Engineer: The target is a BACON domain-containing protein from Flavobacteriaceae.

Target sequence: MKKAHLILLIFTAILFSCSSEKVGDWDDNIELTQKEFQFTSSENSVIIKTNKEGWWINNVSLDGEMDYEETENSDGEFLIVVDEFTVEKISSKEIYVEMKSNPTNSDRVLKIGLQNGNYFDGVSITQSAK

Starting nanobody, numbered sequentially: QVQLVESGGGLVQTGGSLRLSCAASGRTDSIYAMGWFRQAPGKEREFVSSISWSRGARFYANSVKGRFTISRDNAKNTVYLQMNSLKAEDTAVYYCAAKDRHGLVSVRRQDYWYWGQGTQVTVSS

Analyst: All structures and outcomes here are computed, with no experimental backing.

Engineer: Is the binder better with lysines in place of its Tyr32 and Arg58?

Analyst: No, it is predicted to be poorer. Tyr32 in CDR1 has no steady contact, while Arg58 in CDR2 lies against the target's Val81, hydrogen-bonding backbone to backbone. The mutant finds no reliable pose, and either substitution could be responsible.

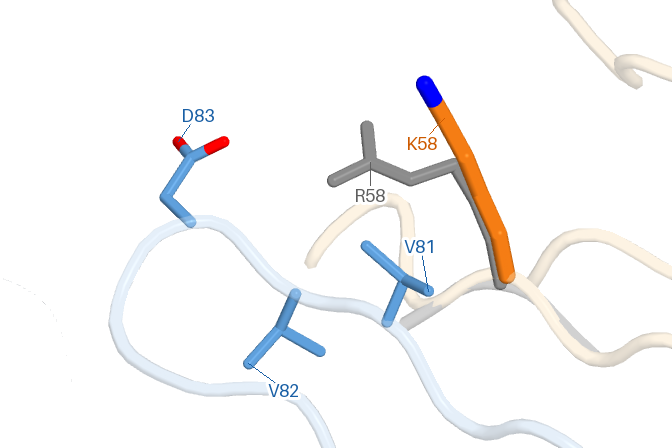
Lysine in place of Arg58 near target Val81, Val82 and Asp83, with the old side chain gray, the new orange and target residues blue. These views use one predicted model apiece and draw its polar contacts as dashes; the discussion ignores those that don't recur across predictions.

Engineer: What do asparagine in place of Arg55 and tyrosine in place of Arg58 do to the complex?

Analyst: They greatly weaken it in the prediction, leaving no dependable pose. Arg55 in CDR2 forms salt bridges with the target's Glu65, Asp67 and Glu84. Short, neutral asparagine cannot, though the tyrosine may also contribute.

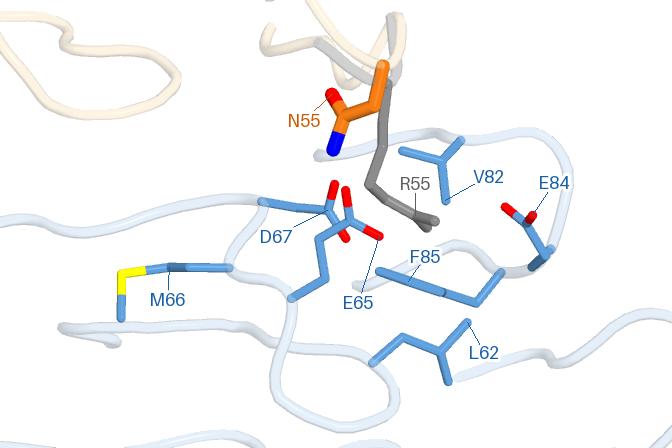
Asparagine in place of Arg55, overlaid on the earlier pose near target Glu65, Asp67 and Glu84.

Engineer: Is glutamine in place of Arg55, with phenylalanine in place of Leu104, worth pursuing?

Analyst: No, predicted binding is far worse, and placement is uncertain. Glutamine is longer than asparagine but still uncharged. Leu104 in CDR3 rests against the target's Glu69, where a ring might fit badly.

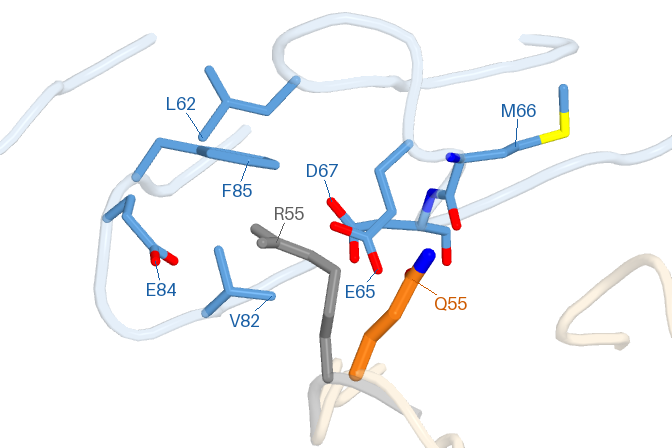
Glutamine in place of Arg55, overlaid on the earlier pose near target Glu65, Asp67 and Glu84.

Engineer: How do proline in place of Arg58 and phenylalanine in place of Leu104 alter the interaction?

Analyst: The modelled interaction is sharply diminished, without a settled pose. Proline lacks an amide hydrogen and restricts the backbone, which could disrupt pairing with the target's Val81. The phenylalanine's share is unknown.

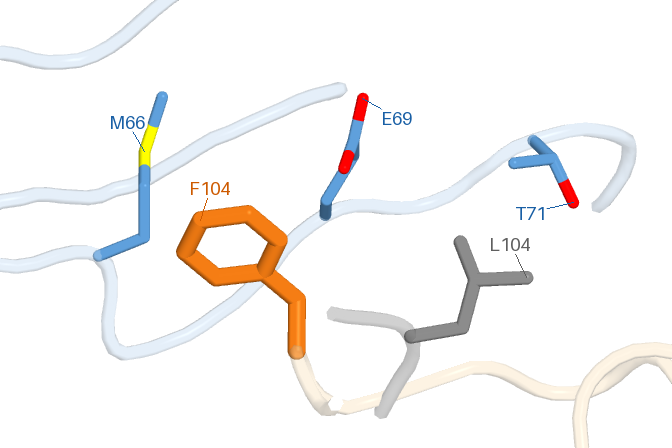
Phenylalanine in place of Leu104 near target Met66, Glu69 and Thr71.

Engineer: Should leucine in place of Phe59 bind worse than the reference?

Analyst: No, it is predicted to bind better and becomes the reference. Phe59 in CDR2 touches the target's Tyr68 and Ile80; leucine keeps both and adds Phe78. The binder's framework Asn62 also gains a backbone hydrogen bond with target Glu77. A smaller hydrophobic side chain may let the surfaces settle together.

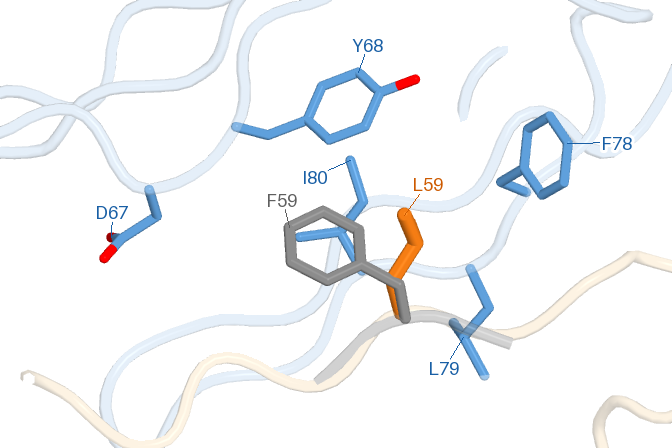
Leucine in place of Phe59 near target Tyr68, Phe78 and Ile80.

Engineer: Would you keep or drop tyrosine in place of Leu59 with proline in place of Val107?

Analyst: Drop it; predicted binding suffers badly, and no convincing pose emerges. Leu59 and CDR3's Val107 both contact the target's Phe78. Tyrosine may crowd that patch, or proline may distort the loop.

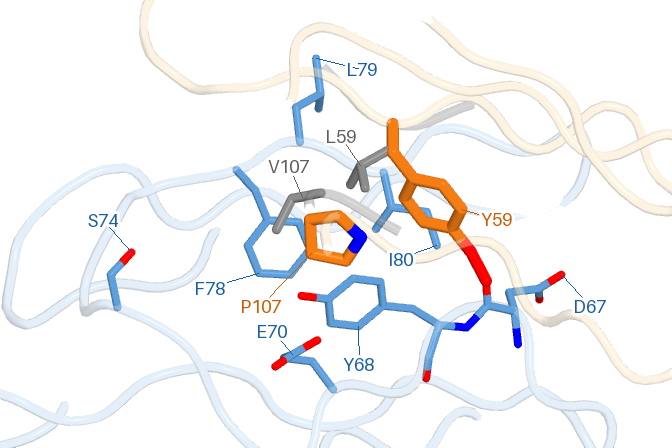
Tyrosine in place of Leu59 and proline in place of Val107 near target Tyr68, Phe78 and Ile80.

Engineer: Do isoleucine in place of Leu104 and lysine in place of Val107 make a better binder?

Analyst: Yes, a better one by prediction, and both carry forward. Isoleucine keeps leucine's contacts with the target's Met66, Asp67 and Glu69 but loses Tyr68. Lysine trades valine's contact with target Phe78 for a hydrogen bond to Ser74. Its charge plausibly suits this acidic surface, but neither substitution is isolated.

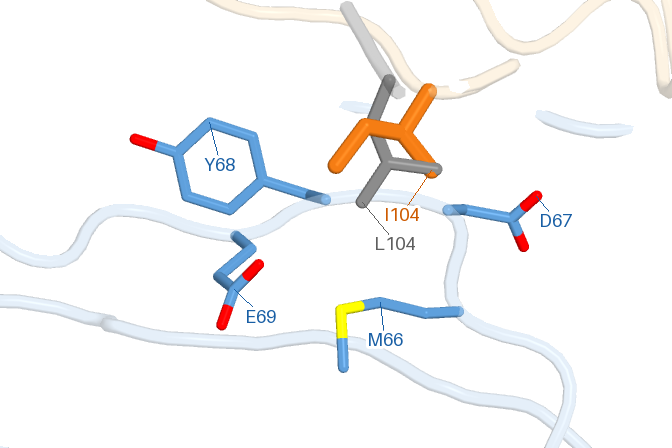
Isoleucine in place of Leu104 near target Met66, Asp67, Tyr68 and Glu69.

Engineer: What do glutamate in place of Gly56 and asparagine in place of His102 do to the complex's strength?

Analyst: They strengthen the modelled complex, making this mutant the reference. Position 56 in CDR2 only grazes the target's Val81, and 102 in CDR3 has no steady contact, before or after. The binder's Ile104 and Val105 gain contact with target Tyr68, while Ile104 leaves Asp67, so the effect may be indirect.

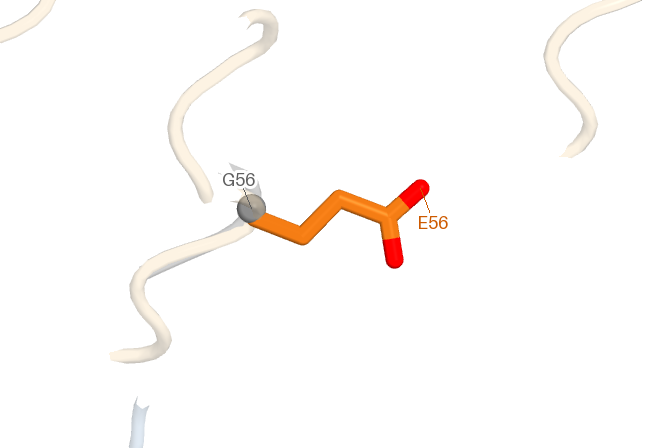
Glutamate in place of Gly56, with no target residue close enough to draw.

Engineer: Is histidine in place of Arg101 worth pursuing?

Analyst: Not for binding, which is predicted to stay about the same. Neither side chain at this CDR3 position steadily touches the target, so Arg101 stays.

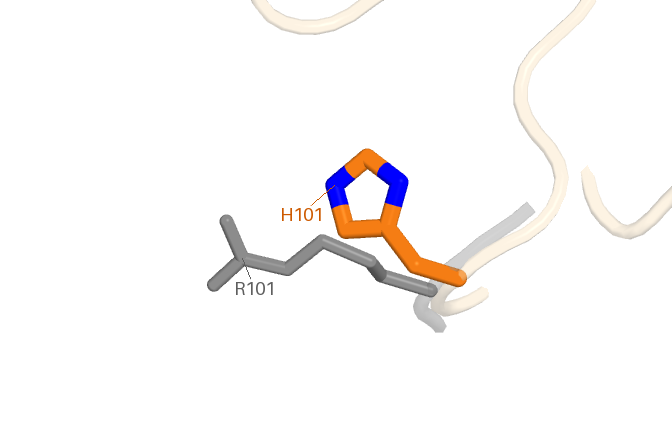
Histidine in place of Arg101, with no target residue close enough to draw.

Engineer: How do glycine in place of Glu56 and threonine in place of Arg58 alter the interaction?

Analyst: It is greatly diminished in the prediction, although both positions retain their contacts with the target's Val81. The binder's Arg55 loses target Val82 and its Val105 loses Tyr68, while its Ile104 regains Asp67 and its Lys107 bonds to Glu77's backbone. These shifts hardly explain so large a drop.

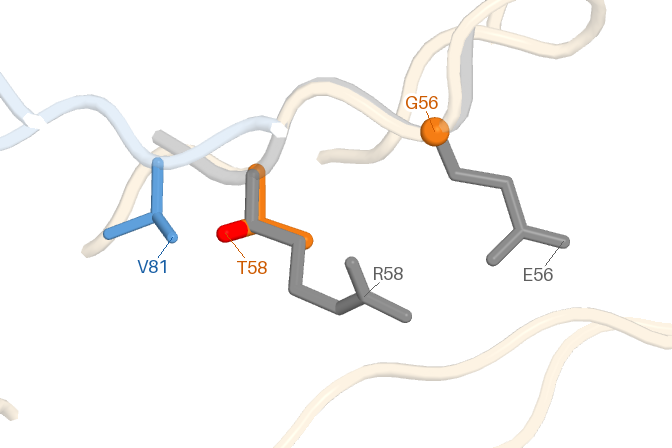
Threonine in place of Arg58 and glycine in place of Glu56, with target Val81.

Engineer: Should lysine in place of Arg55 bind worse than the reference?

Analyst: Yes, far worse by prediction, with no trustworthy pose. In the reference, Arg55 lies against the target's Glu65, Asp67 and Val82 and forms salt bridges with Asp67 and Glu84. Lysine keeps the charge, so arginine's reach and broad guanidinium group, able to engage several carboxylates, probably matter.

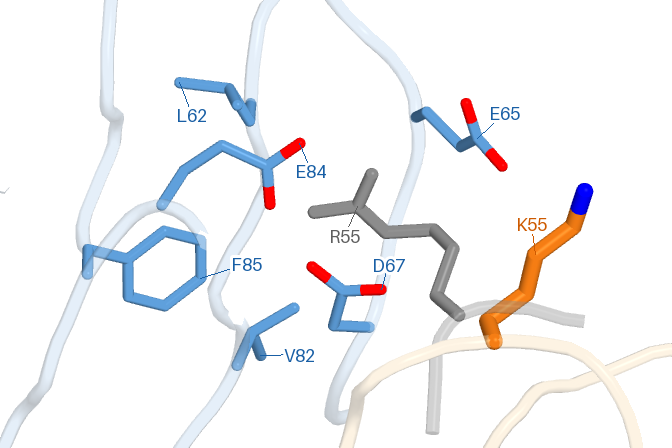
Lysine in place of Arg55, overlaid on the earlier pose near target Glu65, Asp67, Val82 and Glu84.

Engineer: Would you keep histidines in place of Ala57 and Arg58?

Analyst: Drop them; predicted binding suffers severely, and the pose is unresolved. Ala57 in CDR2 sits against the target's Asp67, perhaps leaving little room for a ring, while the second histidine may disturb the backbone pairing with Val81.

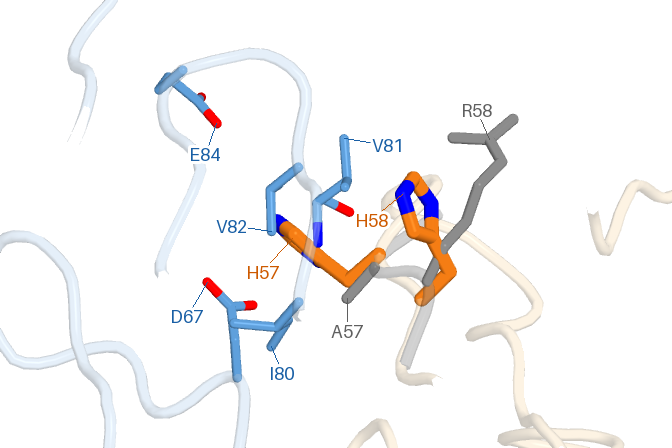
Histidines in place of Ala57 and Arg58, overlaid on the earlier pose near target Asp67 and Val81.

Engineer: Does tyrosine in place of Glu56 make a better binder?

Analyst: No, they are predicted to be on par, and Glu56 stays. Tyrosine brushes the target's Val82 and Asp83 as well as Val81. The binder's Arg58 gains contacts with Val81, but its Arg55 loses Val82 and its Asn62 loses a hydrogen bond to Glu77. Negative charge at 56 appears unnecessary.

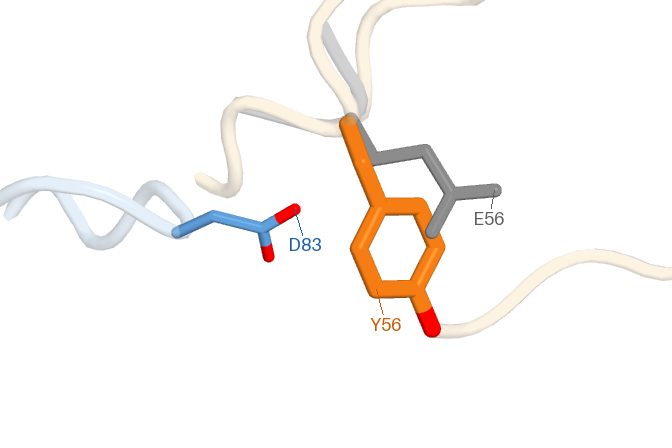
Tyrosine in place of Glu56 near target Asp83.

Engineer: What do phenylalanine in place of Leu59 and glutamate in place of Gln110 do to the complex?

Analyst: They weaken it in the prediction. Phenylalanine adds the target's Leu79 and Ile80 to leucine's current contacts, Tyr68 and Phe78, yet the binder's Arg55 loses Val82. Gln110 in CDR3 skims target Glu72; glutamate loses that contact, possibly through repulsion. The result fits the earlier preference for leucine without isolating it.

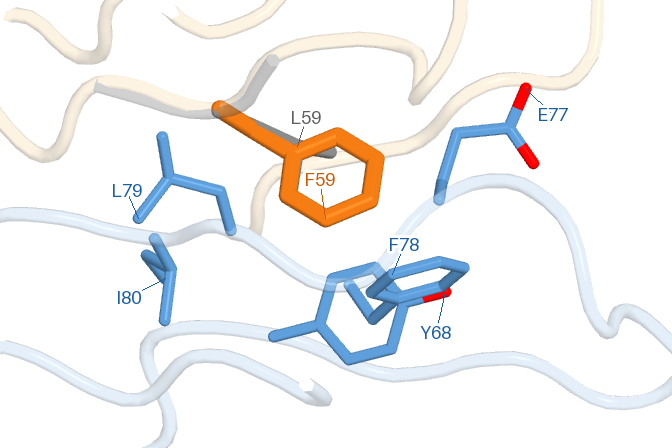
Phenylalanine in place of Leu59 near target Tyr68, Phe78, Leu79 and Ile80.

Engineer: Is tryptophan in place of Lys107 worth pursuing?

Analyst: No, it is expected to bind worse. Both touch the target's Tyr68, but tryptophan lies against Glu70 and Ser74 and hydrogen-bonds to Glu70 instead of Ser74. The binder's Val105 loses Tyr68, and its Asn62 loses a hydrogen bond to Glu77. Added bulk or lost charge may outweigh the new contacts.

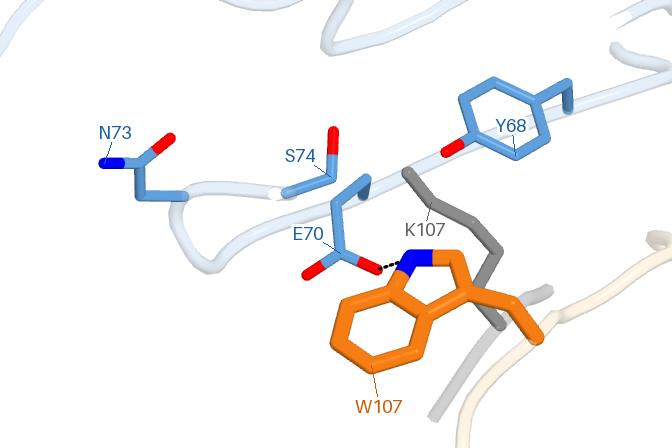
Tryptophan in place of Lys107 near target Tyr68, Glu70 and Ser74.

Engineer: How do tryptophan in place of Arg58 and threonine in place of Arg108 alter the interaction?

Analyst: The predicted interaction is heavily diminished, with no reliable placement. Arg58 pairs with the target's Val81, and CDR3's Arg108 hydrogen-bonds to Thr71. Removing two positive charges facing an acidic target is a plausible cause.

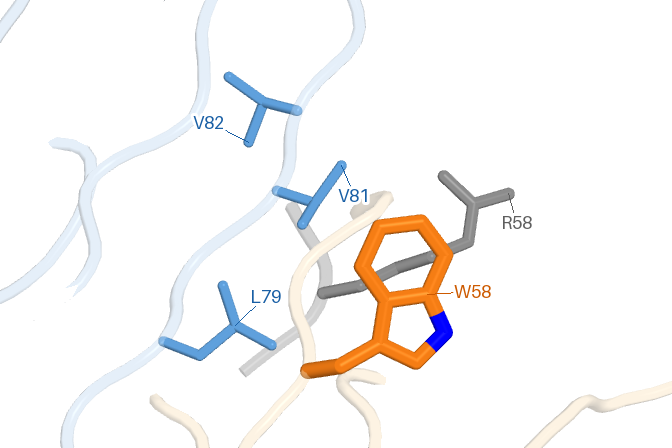
Tryptophan in place of Arg58 near target Leu79, Val81 and Val82.

Engineer: Should lysines in place of Arg55 and Leu59 bind worse than the reference?

Analyst: Yes, far worse in the prediction, with no credible pose. Lysine at 55 already does that alone, so any further cost of putting a charge against the target's Tyr68 and Phe78 is hidden.

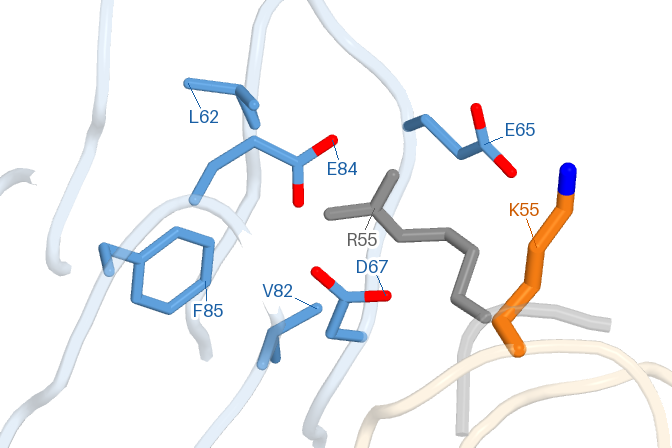
Lysine in place of Arg55, overlaid on the earlier pose near target Glu65, Asp67 and Glu84.

Engineer: Which design comes out best?

Analyst: The one carrying Glu56, Leu59, Asn102, Ile104 and Lys107. It is predicted to bind far better than the start, with a confidently modelled interface.

Its sequence: QVQLVESGGGLVQTGGSLRLSCAASGRTDSIYAMGWFRQAPGKEREFVSSISWSREARLYANSVKGRFTISRDNAKNTVYLQMNSLKAEDTAVYYCAAKDRNGIVSKRRQDYWYWGQGTQVTVSS

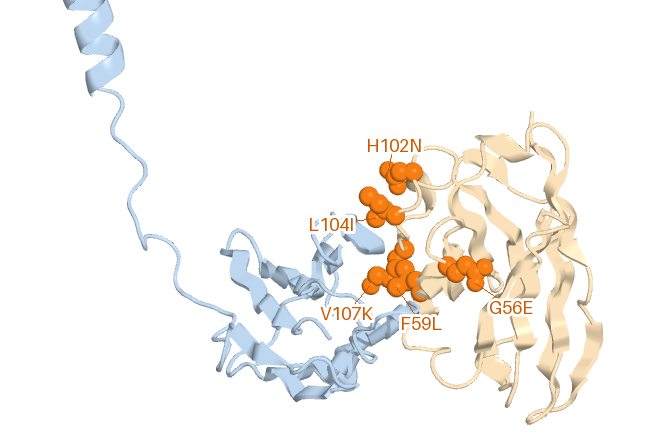
The final complex, with the target pale blue, the binder pale orange and changed side chains as orange spheres.

Engineer: What does this target want from a binder?

Analyst: The predictions favor arginine at binder position 55, against the target's Asp67 and Glu84, and leucine at 59, against its Tyr68 and Phe78. Backbone hydrogen bonds join the binder's Arg58, Tyr60 and Asn62 to target Val81, Leu79 and Glu77, and its Val105 to Asp67 and Glu69. The best design also has aliphatic Ile104 on the target's Met66, Tyr68 and Glu69, with Lys65, Lys107 and Arg108 reaching target Glu88, Ser74 and Thr71.

They disfavor replacing Arg55, even with lysine, and bulky rings at 59 or 107. Every mutant lacking Arg58 fares worse, though each carries a second substitution, so keeping it is prudent. Positions 56 and 101 show some tolerance, and extra contacts alone do not ensure better predicted binding.